Side-chain changes in a minibinder against reactive intermediate/imine deaminase

The target is reactive intermediate/imine deaminase.

Target sequence: MGREVVRTSGAPQAVGPYSQGVKAGGWLFLSGQIPLHPGTGELVGDSIEEQTERVLENVKALLAAAGMSLEDVVQCTVYMTDLSEFGSMNQVYARYFPQDPPARVTVGVASLPKGAKIEISLVAFHS

Starting binder sequence: SPKFALLGMAEDILEKIEKGGEPSFIRRMIRVLIKNIRSDRPRFEKEDTELSKEILKVADKIIDKFEKGGLTDLSEELMKLIEKLKELLKQ

The two are predicted to dock like this:
């Protein structure tokens, strides 16, 4: 079973020893996405709402590079530095997954790279 | 912004076409691009600028040509979309 590295200029470039995504046997595994601007690599947005939107737009670009869309996502892991913002994050997140959303876990963490408020990693499948 | 994701999608598709990628996979990538264009259309319409209108016209031409079945006919329109999205992102 071969594996294929997935990359796109539509999402932030990898800045370390990881791939933006890896595809194997119809499965796609994305690296954790934080709310960086795809071109500059700088953090975008001051609010949890702005940052959640940026993350999910980065996710959309990576899914598309693999020939997939948000409907193909089966599992999301959401990391937040402040769970009191969960409701606000959820309002934005729901716009991207309006029907039959993926399995999800959301956890609080001490910190995220570059001072991000949110990071999302996910798994998708398309045969 | 959603415009950056669309730019990357269009660039990835054009590269696959130019490198002789598998037609069925290229068609799947184009269907995903179209889905994202349709999802983002209200944002472009709300901006209501001449450039946003031009982007939507090119997008509509891509959709029409794709539904008529030609992949090779799409390279020119994809290049136009890329150029206009790059112009928009400079603002």
């Amino acid at each position: 079973m071969g594996r294929e590295v997935v990359r796109t200029s539509g999402a932030p470039q990898a800045v370390g020893p990881y791939s933006q995504g890896v595809k194997a046997g119809g499965w796609l595994f994305l690296s954790g996405q934080i709310p960086l601007h795809p071109g500059t690599g700088e953090l975008v947005g001051d609010s949890i709402e702005e940052q959640t939107e940026r993350v999910l737009e980065n996710v959309k670009a990576l899914l598309a590079a693999a020939g997939m869309s948000l409907e193909d996502v089966v599992q999301c892991t959401v990391y937040m530095t402040d769970l009191s913002e969960f409701g606000s994050m959820n309002q934005v997140y729901a716009r991207y997954f309006p029907q039959d959303p993926p399995a999800r876990v959301t956890v609080g963490v001490a910190s995220l790279p570059k001072g991000a408020k949110i990071e999302i990693s996910l798994v998708a499948f398309h045969s | 912004s959603p415009k950056f994701a669309l730019l990357g999608m269009a660039e990835d598709i054009l590269e696959k076409i130019e490198k002789g990628g598998e037609p069925s996979f290229i068609r799947r990538m184009i269907r995903v691009l179209i889905k994202n264009i349709r999802s983002d259309r209200p944002r472009f319409e709300k901006e209501d600028t001449e450039l946003s209108k031009e982007i939507l016209k090119v997008a509509d031409k891509i959709i029409d040509k794709f539904e008529k079945g030609g992949l090779t006919d799409l390279s020119e329109e994809l290049m136009k979309l890329i150029e206009k999205l790059k112009e928009l992102l400079k603002q």

All structures and binding outcomes described here are computed, and none is measured.

1. The first variant combines F4L, D12A and M29L. In the starting design, the first incumbent, binder F4 rests against target H37, P38 and G39, binder D12 hydrogen-bonds to target T8, and binder M29 grazes target A64, A65 and G67. Predicted affinity falls sharply. No reliable binding arrangement emerges, and although lost aromatic packing and a lost hydrogen bond are plausible causes, their effects cannot be separated.

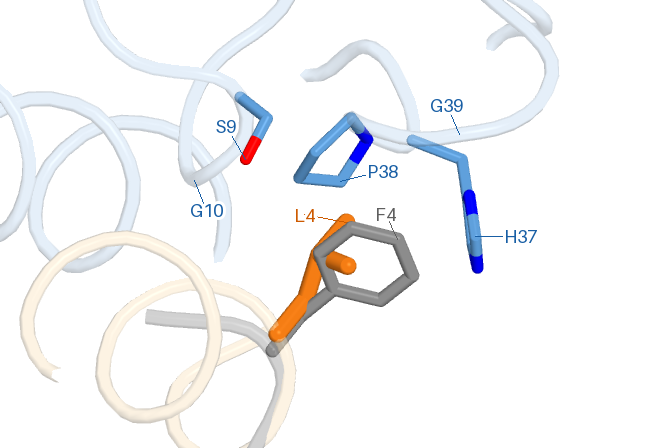
F4L is overlaid on the earlier pose near target H37, P38 and G39, with the old side chain gray, the new one orange and target residues blue. In every panel, a dashed line is a polar contact in that particular model; only those that persist from model to model count as bonds in the text.

2. P2A, E11D and R28Y come together. Binder P2 brushes target E57, and binder E11 hydrogen-bonds to target S9. Binder R28, in helix 2, packs against and hydrogen-bonds to target H126 and the G67 backbone, close to the positive target K23. The variant comes out far behind in the prediction. Its placement is uncertain; the shorter acid or the rigid ring may miss the former partners, but no single change can be blamed.

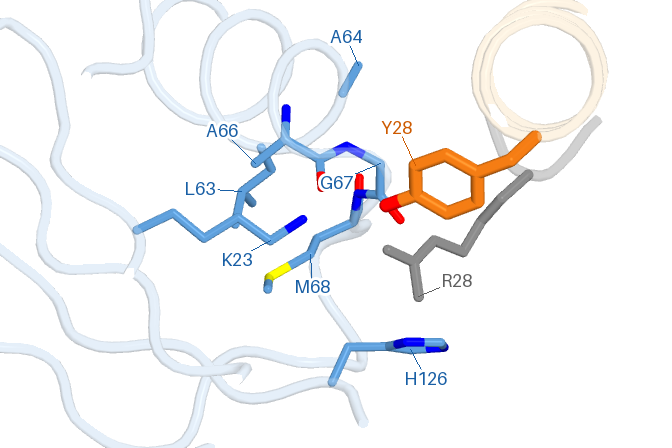
R28Y is overlaid on the earlier pose beside target K23, G67 and H126.

3. D12H alone replaces the helix 1 aspartate that hydrogen-bonds to target T8. The modelled interface deteriorates severely, leaving no dependable pose. Histidine can also form hydrogen bonds, so the site may require the size or charge of aspartate as well as its polarity.

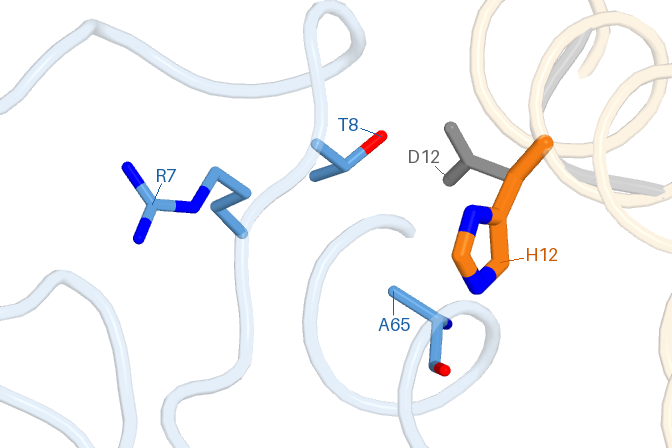
D12H is overlaid on the earlier pose near target R7, T8 and A65.

4. F4E puts an acid in place of the helix 1 ring lying against target H37, P38 and G39. Predicted affinity is essentially unchanged, and the incumbent stays. The glutamate still packs against target H37 and P38, and adds a hydrogen bond to H37 and a salt bridge to target R54. These polar gains may roughly repay the loss of aromatic surface.

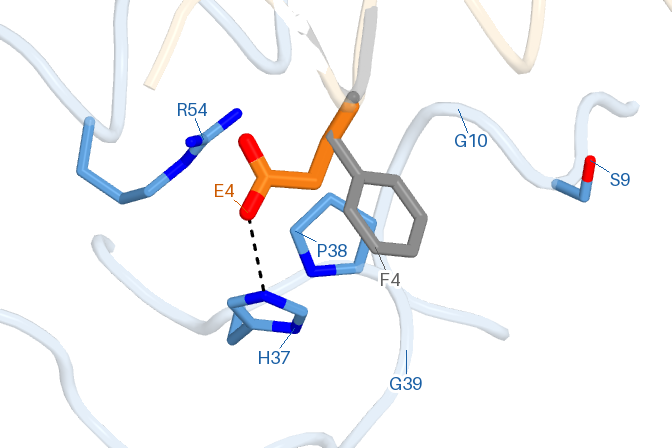
F4E is shown with target H37, P38, G39 and R54.

5. F25D changes the helix 2 phenylalanine that covers target A66 and G67. Predicted affinity drops steeply, and the binder finds no well-defined position. Alanine and glycine offer a methyl group and exposed backbone, a surface that probably suits a flat ring and gives a carboxylate little return for shedding water.

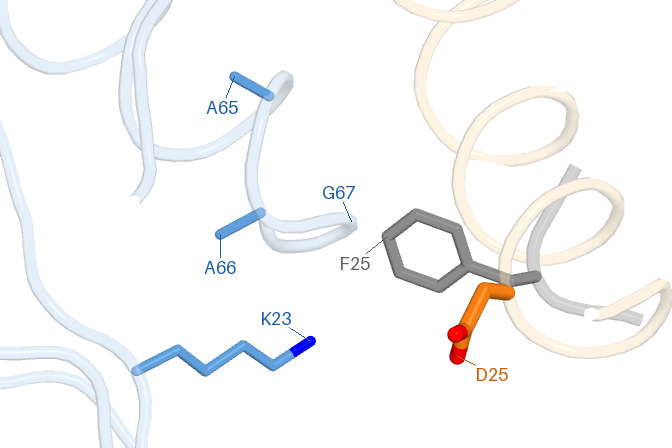
F25D is shown with target K23, A66 and G67.

6. F4D substitutes a short acid for the ring against target H37, P38 and G39. The prediction puts it about level with the incumbent, which is retained. Aspartate touches target P38 and forms a salt bridge with target R54, without the H37 contacts that glutamate makes. Charge pairing again appears able to stand in for aromatic packing.

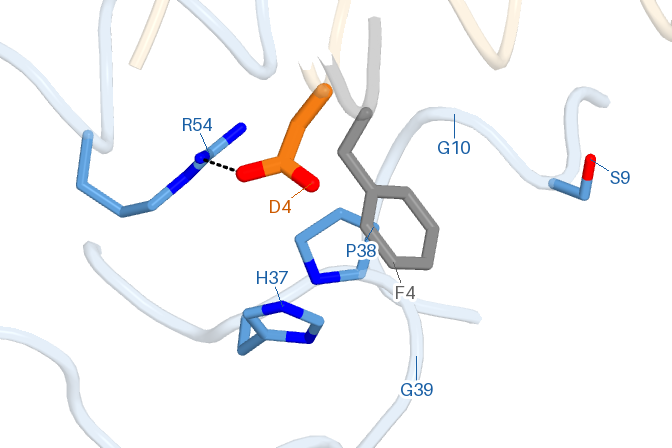
F4D is shown with target H37, P38 and R54.

7. R28L exchanges the arginine that hydrogen-bonds to target G67 and H126 for a branched hydrocarbon. The variant finishes far behind in the prediction, with no trustworthy pose. Leucine removes any repulsion from target K23, but the reach and hydrogen bonding of arginine seem to be worth much more.

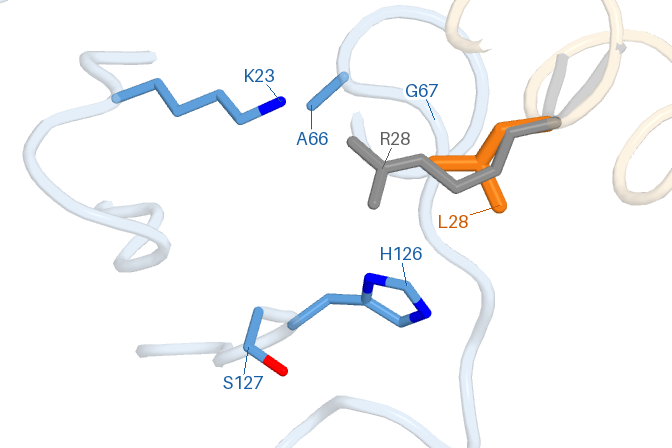
R28L is overlaid on the earlier pose near target K23, G67 and H126.

8. This variant carries F4Y, F25Y and R43E. The binder's phenylalanines lie on the target loops around P38 and G67, respectively, while binder R43 pairs with target E53 near the like-charged target R95. There is a large fall in predicted affinity, and new contacts cannot be assigned reliably. Reversing the charge opposite target E53 is a reasonable suspect, though either added hydroxyl could contribute.

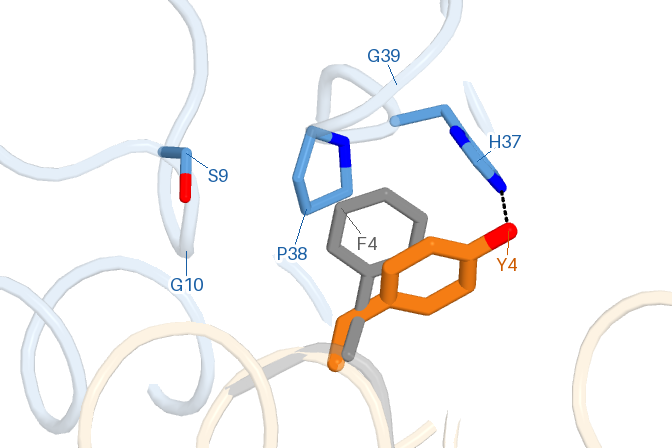
F4Y is shown with target H37, P38 and G39.

9. F25L places an aliphatic side chain where the ring meets target A66 and G67. Predicted affinity falls, and the pose is uncertain. The loss is milder than with aspartate, suggesting that nonpolar character helps here but does not replace the broad face of phenylalanine.

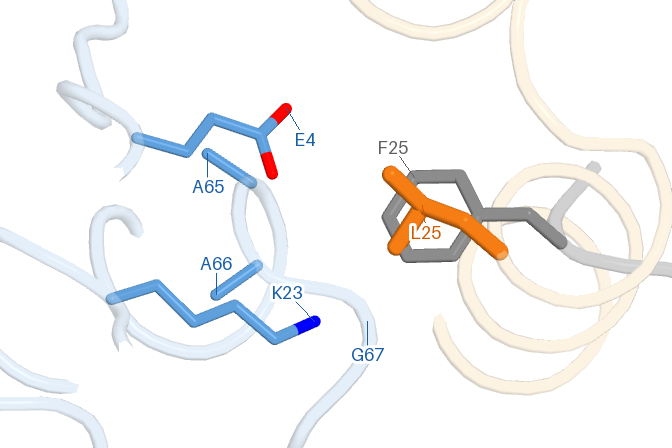
F25L is shown with target A65, A66 and G67.

10. A59G in binder helix 3, G70E in a loop and L89V in helix 4 alter residues that make no lasting contact with the target. The variant comes out ahead in the prediction and becomes the incumbent, carrying all three changes forward. The new residues also stay clear of the target, and binder R43 now lies near target K60, a like charge. The contacts do not explain the gain, and no change can be credited individually.

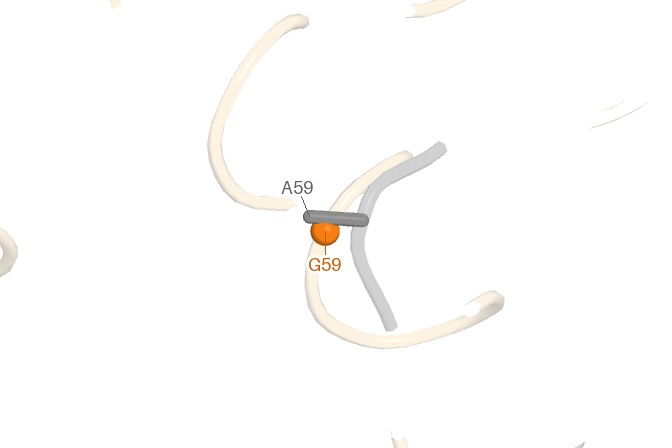
A59G is shown, with no target residue near enough to draw.

11. S1D, A5M and G8Y alter the binder's amino-terminal end. Binder S1 has a backbone hydrogen bond with target R54, binder A5 lightly touches target G10, E57 and A61, and binder G8 skims target T8, S9 and G10. The modelled interface deteriorates greatly. Binder D1 forms a salt bridge with target R54, binder M5 meets target A61, and binder Y8 lies on target S9 and G10. Elsewhere, binder K16 pairs with target E4 and binder M29 meets target A65. However, binder F4 loses target H37 and P38, and binder M9 loses target K60, so the added bulk may shift helix 1 from its seat.

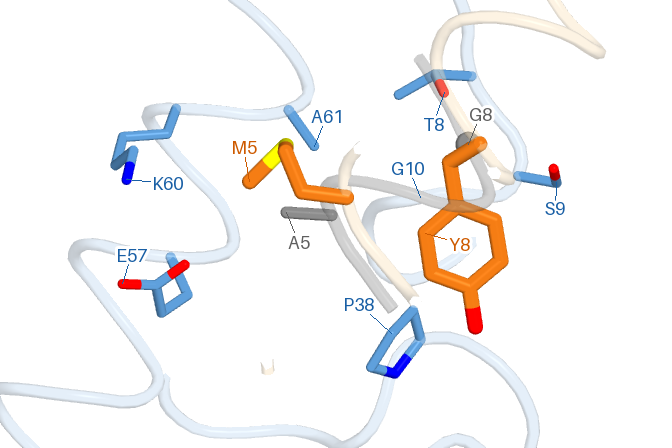
G8Y and A5M are shown with target S9, G10, E57 and A61.

12. G8Y is now made alone, at the glycine skimming target T8, S9 and G10. Predicted affinity falls heavily, and no convincing pose remains. Tyrosine is thus sufficient for a large loss, probably because the helix passes too close to this target loop to accommodate a ring.

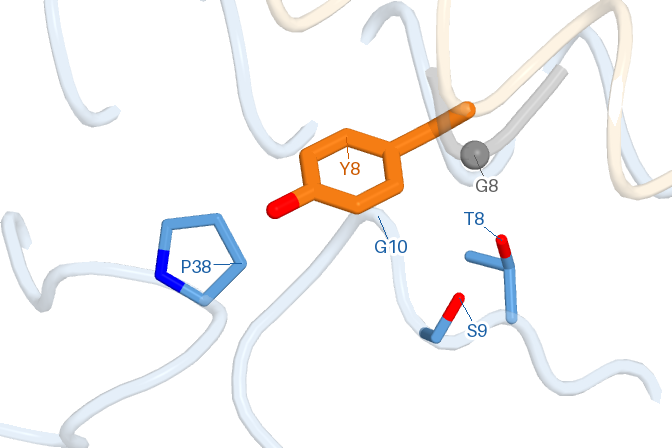
G8Y is shown with target T8, S9 and G10.

13. F4E is applied to the current incumbent, in which F4 lies against target H37 and P38. Predicted affinity rises, and this variant becomes the incumbent. The glutamate preserves that packing, hydrogen-bonds to target H37 and forms a salt bridge with target R54. Its methylene groups and carboxylate plausibly serve the nonpolar and charged parts of the site together. The same contacts bring no clear gain in variant 4, so the benefit appears to depend on the rest of the binder.

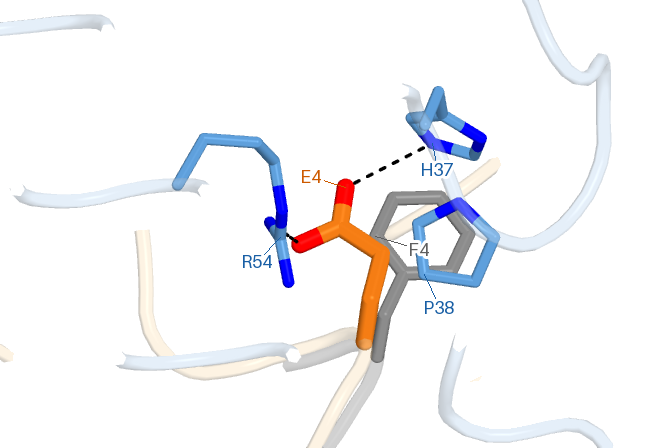
F4E is shown with target H37, P38 and R54.

14. F25Q introduces a neutral amide in place of the ring over target A66 and G67. The prediction leaves it far behind the incumbent, without a settled pose. Since glutamine and aspartate both fare poorly and leucine somewhat less so, loss of a broad nonpolar face is a likelier cause than charge alone.

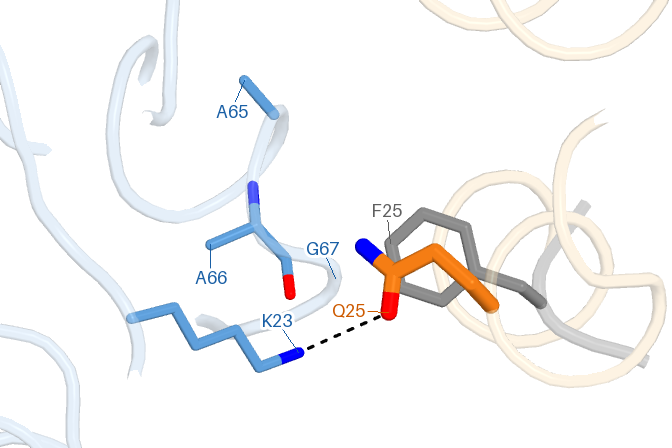
F25Q is shown with target K23, A66 and G67.

15. K80E reverses a charge in binder helix 4, at a position with no persistent target contact. Predicted affinity falls. The glutamate has no steady partner on the target either, so the contacts offer no explanation; an effect on overall charge or helix stability is possible.

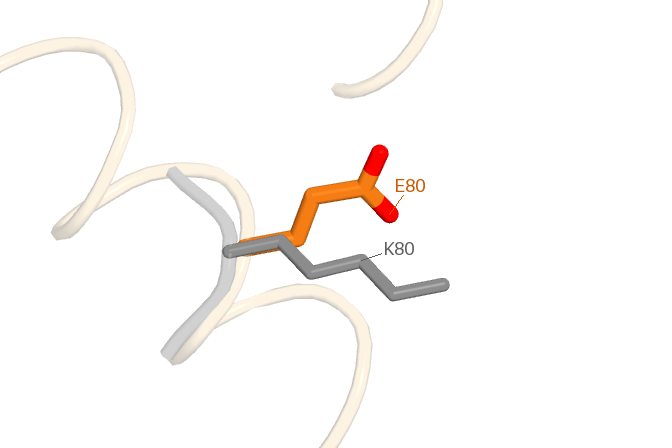
K80E is shown, with no target residue within drawing range.

16. R28M replaces the arginine that, in this incumbent, lies against target G67 and H126 near K23 and hydrogen-bonds to H126. The modelled interface deteriorates sharply, and the binder cannot be placed with confidence. Methionine is long and flexible yet fails as leucine does, which points to a need for the guanidinium group.

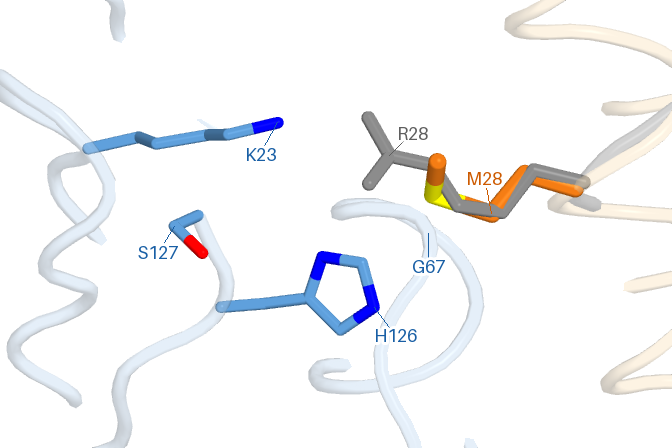
R28M is overlaid on the earlier pose beside target K23, G67 and H126.

The best design overall is variant 13, which carries F4E, A59G, G70E and L89V and comes out far ahead of the starting design in the prediction.

Final binder sequence: SPKEALLGMAEDILEKIEKGGEPSFIRRMIRVLIKNIRSDRPRFEKEDTELSKEILKVGDKIIDKFEKGELTDLSEELMKLIEKLKELVKQ

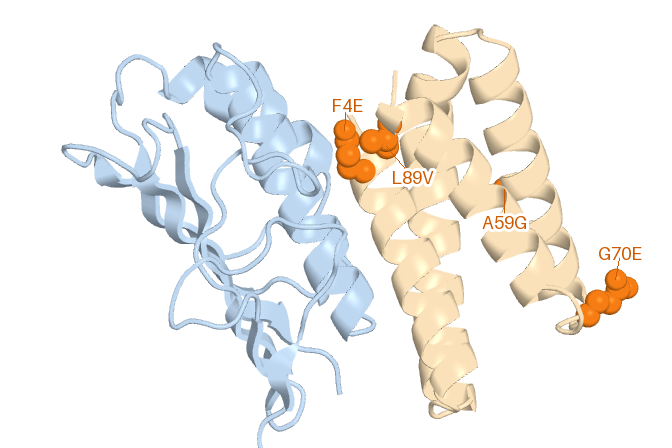
The whole final complex shows the target in pale blue and the binder in pale orange, with side chains that differ from the start as orange spheres.

The predictions favor a binder that presents helices 1 and 2 to the target, with nonpolar packing flanked by polar contacts. Binder M9 lies on target K60 and A64, binder V32 on target A64, G67 and M68, and binder F25 on target A66 and G67. Position 25 favors phenylalanine over leucine, and still more over aspartate or glutamine. Position 28 favors arginine, hydrogen-bonded to target H126, over nonpolar substitutes despite the nearby target K23.

Along binder helix 1, the predictions favor keeping glycine at position 8 and aspartate at 12, with binder E11 and D12 hydrogen-bonding to target S9 and T8. Position 4 is more tolerant, accepting phenylalanine or either acid. In the final background it favors glutamate, which reaches both target H37 and R54.

Charged residues on helix 2 complete the modelled interface: binder K35 pairs with target E71, binder D40 with target K60, and binder R43 with target E53 and E57. Like binder M9, E11 and V32, these are never changed alone, so their roles rest on the modelled contacts.

The predictions disfavor a bulky ring at position 8, polar replacements for F25 and loss of the arginine at 28. They also respond in both directions to changes away from the interface, so those positions should not be assumed neutral.